The starting design is a 124-residue nanobody directed at a bacterial Trp-rich protein of the TIGR02450 family.

Target sequence: MIHRKKLLRSKWTAINPQNKEKHFIVTQCFKEKGDKIKTVKLEAVYSKKSSFIEWSELQDNEKWLQGWQ

Starting nanobody: QVQLVESGGGLVQPGGSLRLSCAASGFTSSIKLLAWFRQAPGKEREGVSWLITSSGGTTYVDSVKDRFTISRHNANNTVYLQMNMLKPEDTAIYYCAASKRLGLLLSVEEYDYWGQGTQVTVSS

Structure prediction before any mutation:
């Protein structure tokens, strides 16, 4: 589990990349009431395309690895 | 079924302001993402601003950042786009869009519902 202060600009690797999009950066974090992060903005390094993803999905280590690997 | 109706477009001089409204009706509780898109003549429809309904979080394309503000008024199910410091390049038809899921911000196929559009023209 990554510390909240380190989530912004954190680097991630998709285990099963699609469209050559393997490496990602968190560019924004969104909090629900009560300061819990629920959603992040994730930018693919290769395409510069962004998406919103639930924090719980990013923590799934069958889909995502922390760091660029 | 969700219906979106935009209003507030018009003609404005450079440097001026407009406030667009998007009235939402129908089964709106399933909406996770609200967005404004725009389409200038001869160009593809492009994303402008986004609002996540669960958190109220917002993001913007760089060209409108600090000039445009997306907001939502839950009591009347209305989404707003406040546009300040308008430039001729902001001239476009503006569309309100909504999605039942989170996903790619710029993919028009990801949005389940669209309004009819409202024209914004910025010229002297």

Complexes of the two are computer models, so every structure and binding outcome here is predicted, not measured. Numbering runs sequentially along each chain, without an antibody scheme, and residues are the binder's unless labelled as the target's.

The nanobody sits against the target's strands. L33 in CDR1, W50, I52 and T59 in CDR2, and L102 and L105 in CDR3 gather around target F52. G103 and L105 make backbone-to-backbone hydrogen bonds with target F52 and S50, respectively, while T58 and T59 hydrogen-bond to target Q28, and T59 also to target K41.

## Design 1: S99->A

S99 in CDR3 has no lasting contact with the target. For S99->A, predicted binding is higher, and this becomes the working design. Alanine makes no contact either, so the interface does not explain the gain.

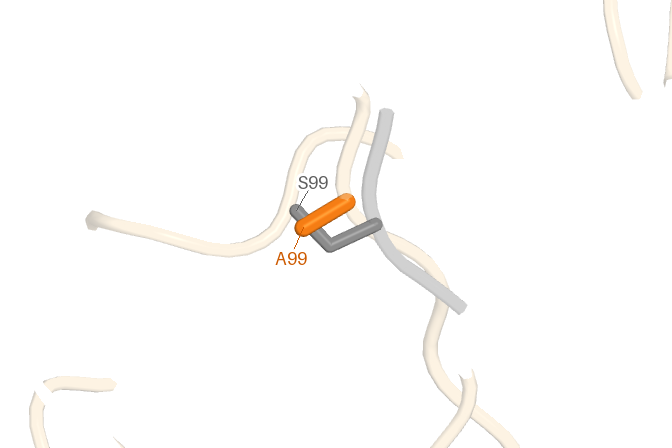
S99->A, with no target residue near enough to draw; close-ups show old side chains in gray, new ones in orange and target residues in blue. Here and below, any dashes link polar atoms that lie close in one sampled model; only those that persist from model to model count as bonds in the text.

## Design 2: S55->N and G57->A

In CDR2, S55 grazes target F30, K31 and E32, and G57 grazes target F30. The pair greatly weakens predicted binding, and the model cannot place the binder reliably. Glycine may permit a turn that alanine strains, though either swap could be responsible.

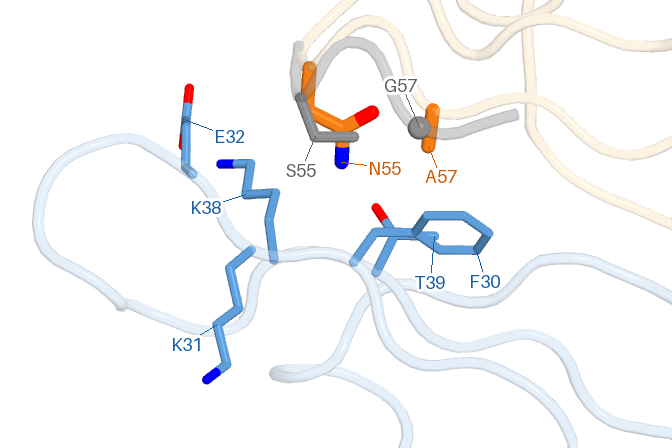
S55->N and G57->A beside target F30, K31, E32, K38 and T39.

## Design 3: L104->R and L105->V

In CDR3, L104 rests against target S51, and L105 lies along target S50, S51 and F52. For this variant, we'd expect weaker binding than the working design's. R104 forms a salt bridge with target E21, V105 retains the leucine's contacts, and S55 settles against target F30. An exposed salt bridge may be worth little, or the shorter valine may fill its space less well.

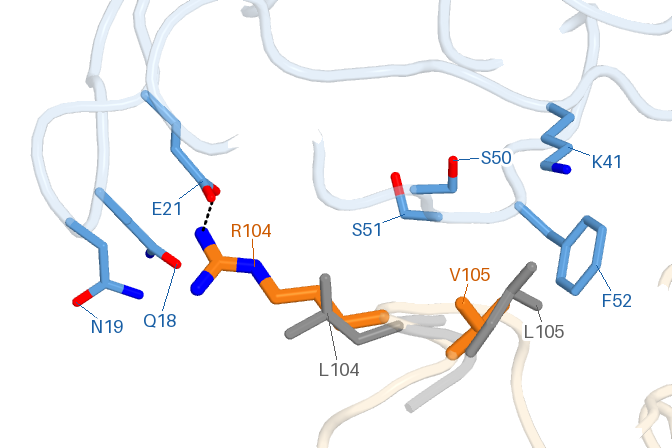
L104->R and L105->V with target E21, S50, S51, F52 and neighbors.

## Design 4: G103->A and L105->F

G103 and L105 supply CDR3's backbone hydrogen bonds to target F52 and S50. When both are swapped, the modelled hold on the target should weaken. No dependable binding position emerges. An added methyl or a bulky ring could crowd the two backbones apart.

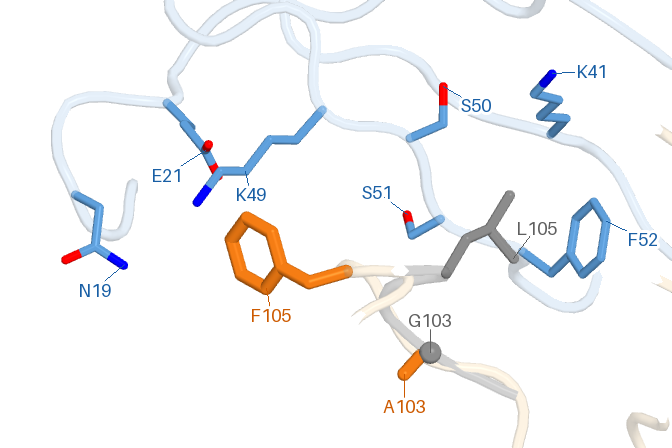
G103->A and L105->F, overlaid on the earlier design's pose, near target S50, S51 and F52.

## Design 5: T59->S and L102->N

T59 hydrogen-bonds to target Q28 and K41 and leans on target K41 and F52, while L102 touches target T39 and F52. For these swaps, predicted binding is much lower, and the binder's placement is uncertain. Both remove nonpolar surface beside the target's aromatic ring, a plausible cost even though serine keeps a hydroxyl.

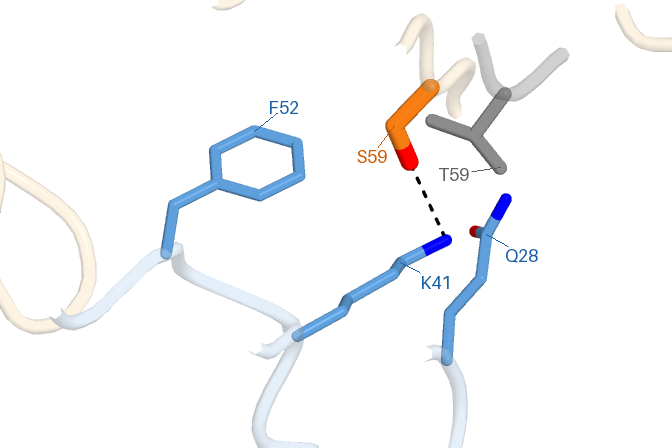
T59->S with target Q28, K41 and F52.

## Design 6: I52->M and G103->T

I52 nestles among target F30, T39 and F52, and G103 pairs with the backbone of target F52. Swapping them sharply weakens predicted binding, leaving no trustworthy complex. Flexible methionine may fit less snugly, or threonine may obstruct the backbone pairing.

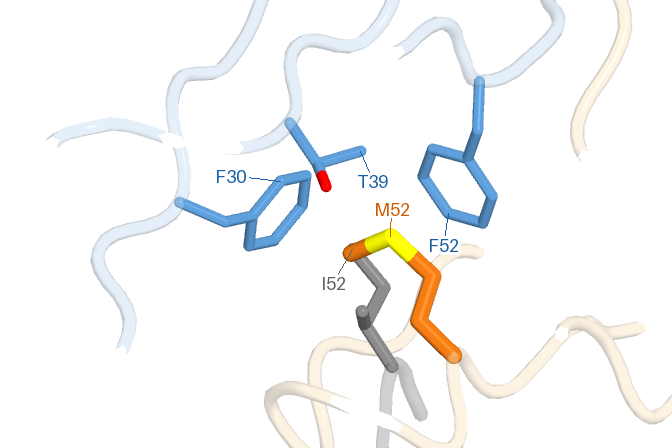
I52->M with target F30, T39 and F52.

## Design 7: L104->P and V108->L

L104 touches target S51, while V108, further along CDR3, has no stable contact. For this variant, we'd expect much stronger binding, and it becomes the working design, retaining A99. P104 only brushes target S50 and S51, L108 stays off the interface, and L102 loses target T39. Added contact therefore cannot explain the gain. Proline may stiffen the loop between the two backbone-bonding residues, but its share cannot be separated from L108's.

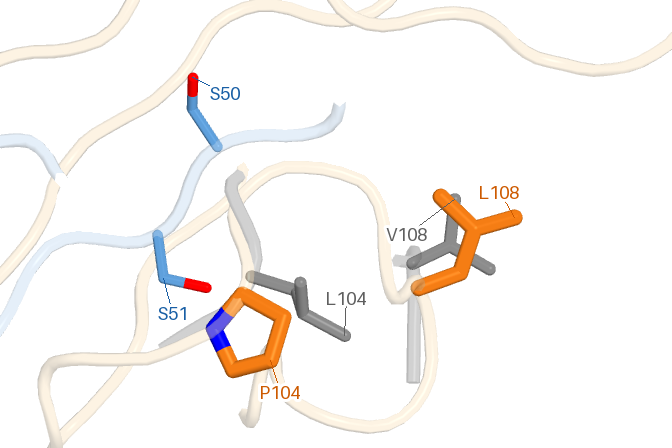
L104->P and V108->L with target S50 and S51.

## Design 8: G103->R and L105->I

These positions flank the new proline and bond to the backbone of target F52 and S50. With both swaps applied, predicted binding should weaken greatly. The model finds no convincing arrangement. Arginine may need room that glycine does not, and isoleucine's branch near the backbone may alter the fit.

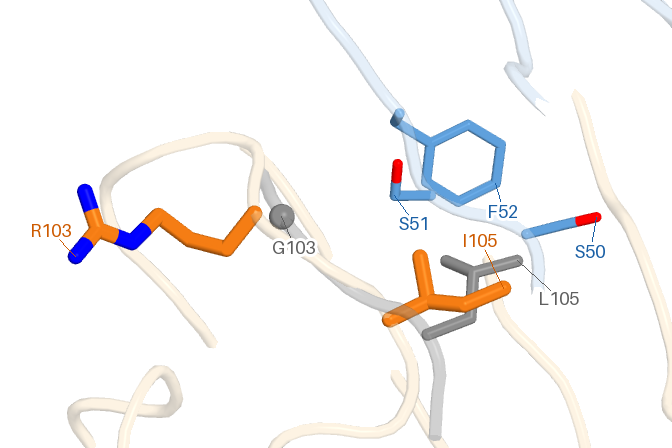
G103->R and L105->I with target S50, S51 and F52.

## Design 9: I52->G and T59->I

I52 touches target F30, T39 and F52, and T59 hydrogen-bonds to target Q28 and K41. For this pair, computed binding is far lower, with no reliable placement. Glycine removes a hydrophobic side chain and isoleucine removes a hydrogen-bonding hydroxyl, so either could be costly.

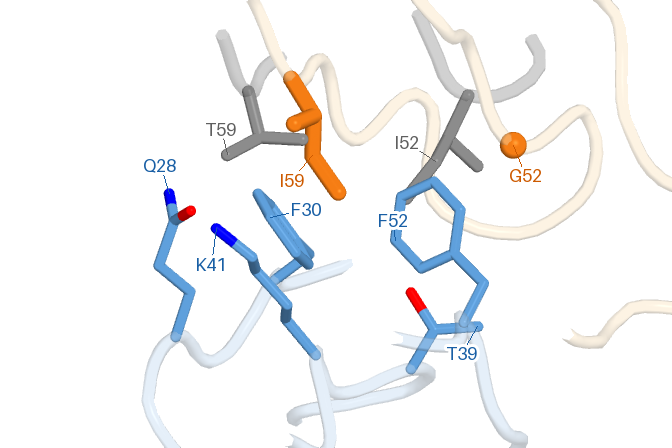
I52->G and T59->I with target Q28, F30, T39, K41 and F52.

## Design 10: S55->E

S55 lightly touches target F30, K31 and E32. S55->E has essentially no effect on predicted binding and is not carried forward. Glutamate lies against those three and target K38, and hydrogen-bonds to target T39, including its backbone. However, the hydrogen bond from S54 to target E32 disappears. That loss, or the cost of partly burying a charge, may cancel the new contacts.

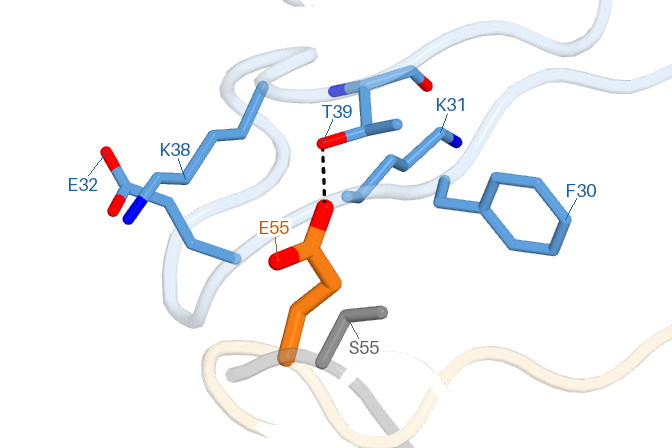
S55->E with target F30, K31, E32, K38 and T39.

## Design 11: T58->V and G103->N

T58 and G103 make backbone hydrogen bonds to target Q28 and F52, respectively. For this variant, we'd expect far weaker binding than the working design's, and its position on the target is unresolved. Every G103 replacement so far accompanies a loss, suggesting a need for glycine's size or flexibility, although each comes with a second swap.

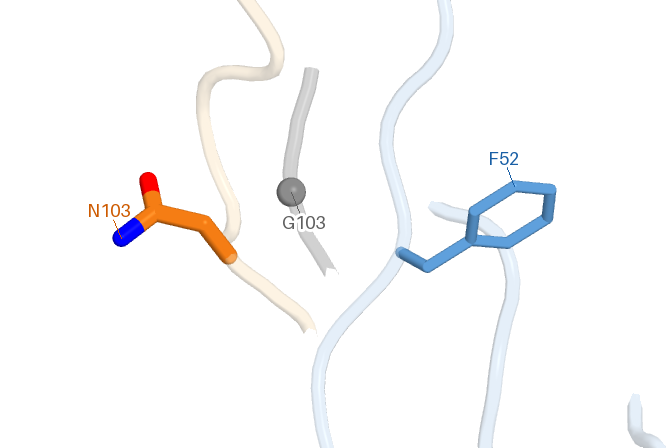
G103->N beside target F52.

## Design 12: T58->I and T59->N

Both threonines hydrogen-bond to target Q28, and T59 also engages target K41 and F52. When they are swapped, the modelled interaction should weaken considerably. I58 loses the backbone bond and merely skims target Q28 and F30. N59 keeps the hydrogen bonds to target Q28 and K41 but no longer touches target F52. Threonine may suit position 59 because it offers both a hydroxyl and a methyl, though I58 could also account for the loss.

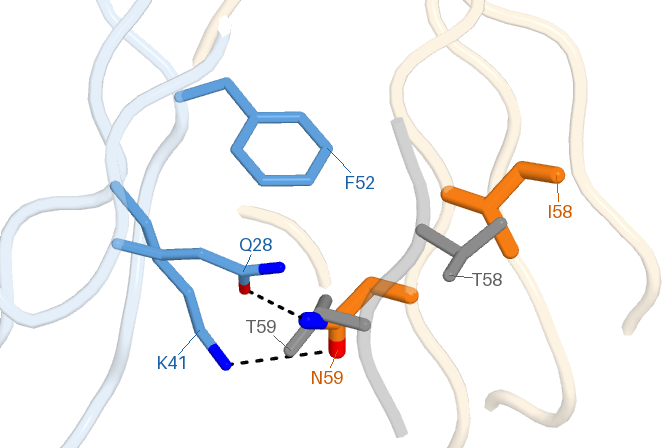
T58->I and T59->N with target Q28, K41 and F52.

## Design 13: L33->I and E110->L

L33 in CDR1 touches target F52, while E110 in CDR3 makes no persistent contact. For these swaps, predicted binding is higher, and both join the working design. I33 still meets target F52, L110 remains off the interface, and L102 gains contact with target I53. A better fit around the ring or a shift in CDR3 could be responsible.

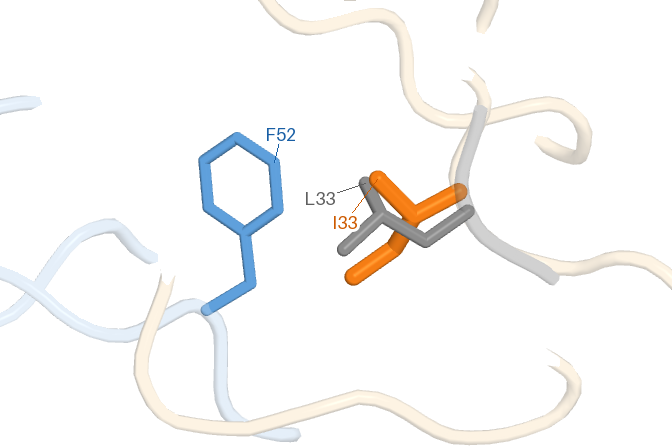
L33->I beside target F52.

## Design 14: G57->R

G57 makes glancing contact with target F30. G57->R greatly weakens predicted binding. It does so even though arginine lies against target F30 and hydrogen-bonds to the backbone of target K31. Together with design 2, this suggests that CDR2 needs glycine's backbone freedom here more than extra contacts.

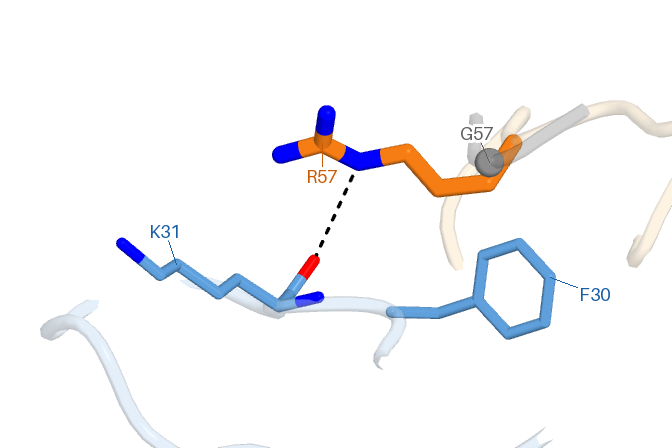
G57->R with target F30 and K31.

## Design 15: S107->N and E109->G

Neither CDR3 residue has a sustained contact with the target. For this variant, we'd expect binding on par with the working design's, which stays as it is. The replacements make no contact either, consistent with a tolerant stretch of loop.

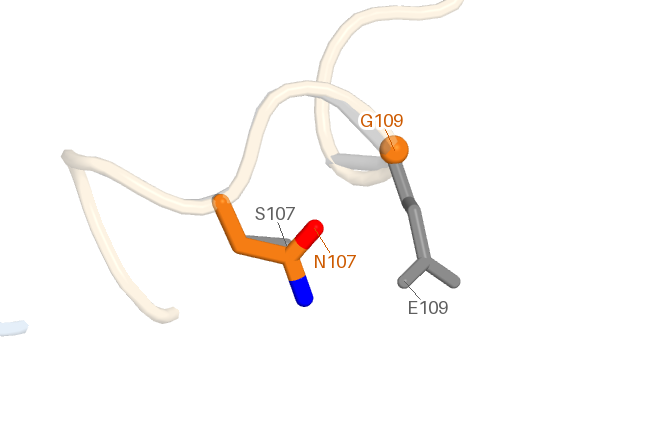
S107->N and E109->G, with no target residue near enough to draw.

## Design 16: I33->Q and L105->K

I33 and L105 both touch target F52, and L105 also meets target S50 and S51. With these swaps applied, predicted binding should weaken severely. No well-defined complex results. Polar and charged groups are probably poor substitutes for hydrocarbon beside the ring, and lysine might also be repelled by target K41.

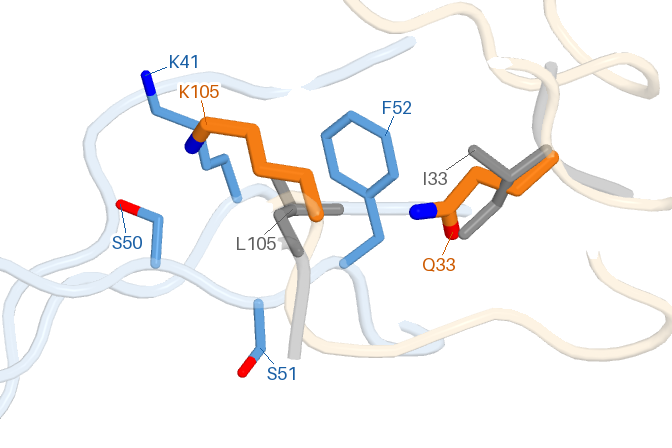
I33->Q and L105->K, overlaid on the earlier design's pose, with target K41, S50, S51 and F52.

## Design 17: S54->N and L102->H

S54 in CDR2 hydrogen-bonds to target E32, and L102 lies against target F52, I53 and E54. For this pair, predicted binding is lower. N54 loses the hydrogen bond, while H102 keeps target F52 and E54 but trades target I53 for T39. The missing bond or the more polar side chain at 102 could explain the drop.

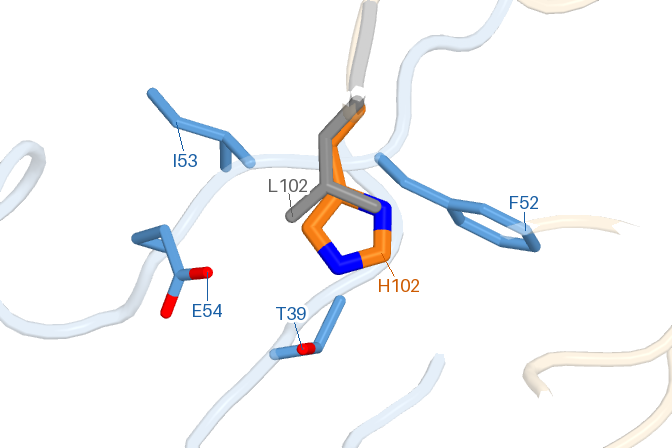
L102->H with target T39, F52, I53 and E54.

## The final design

Design 13 is the best overall, combining L33->I, S99->A, L104->P, V108->L and E110->L. Its predicted binding is much stronger than the starting design's, and its interface is modelled with confidence.

Final nanobody: QVQLVESGGGLVQPGGSLRLSCAASGFTSSIKILAWFRQAPGKEREGVSWLITSSGGTTYVDSVKDRFTISRHNANNTVYLQMNMLKPEDTAIYYCAAAKRLGPLLSLELYDYWGQGTQVTVSS

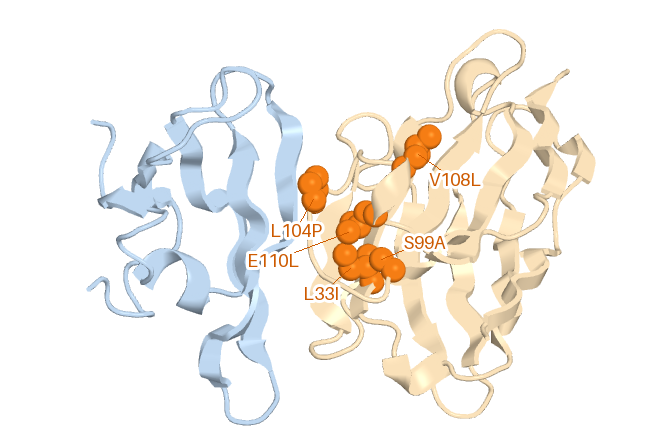
The final complex, with the target pale blue, the binder pale orange and side chains that differ from the start as orange spheres.

## What this target wants

The predictions favor a hydrophobic cluster around target F52, built from I33, W50 (never varied), I52, L102 and L105. They favor G103 and L105 for backbone pairing with the target's strand, with P104 between them in the best design. In CDR2, they favor keeping G57, T58 and T59 near target F30, Q28 and K41, and S54 for its hydrogen bond to target E32.

They disfavor polar replacements in the cluster, side chains at 57 or 103, and loss of either threonine's contacts. Most of this evidence comes from paired swaps, so only the preference at 57 is isolated. Positions 55, 107 and 109 appear to tolerate some change. Extra contacts alone do not raise predicted binding here: the gains come from designs that preserve the core interface and alter CDR3 residues with little or no direct contact.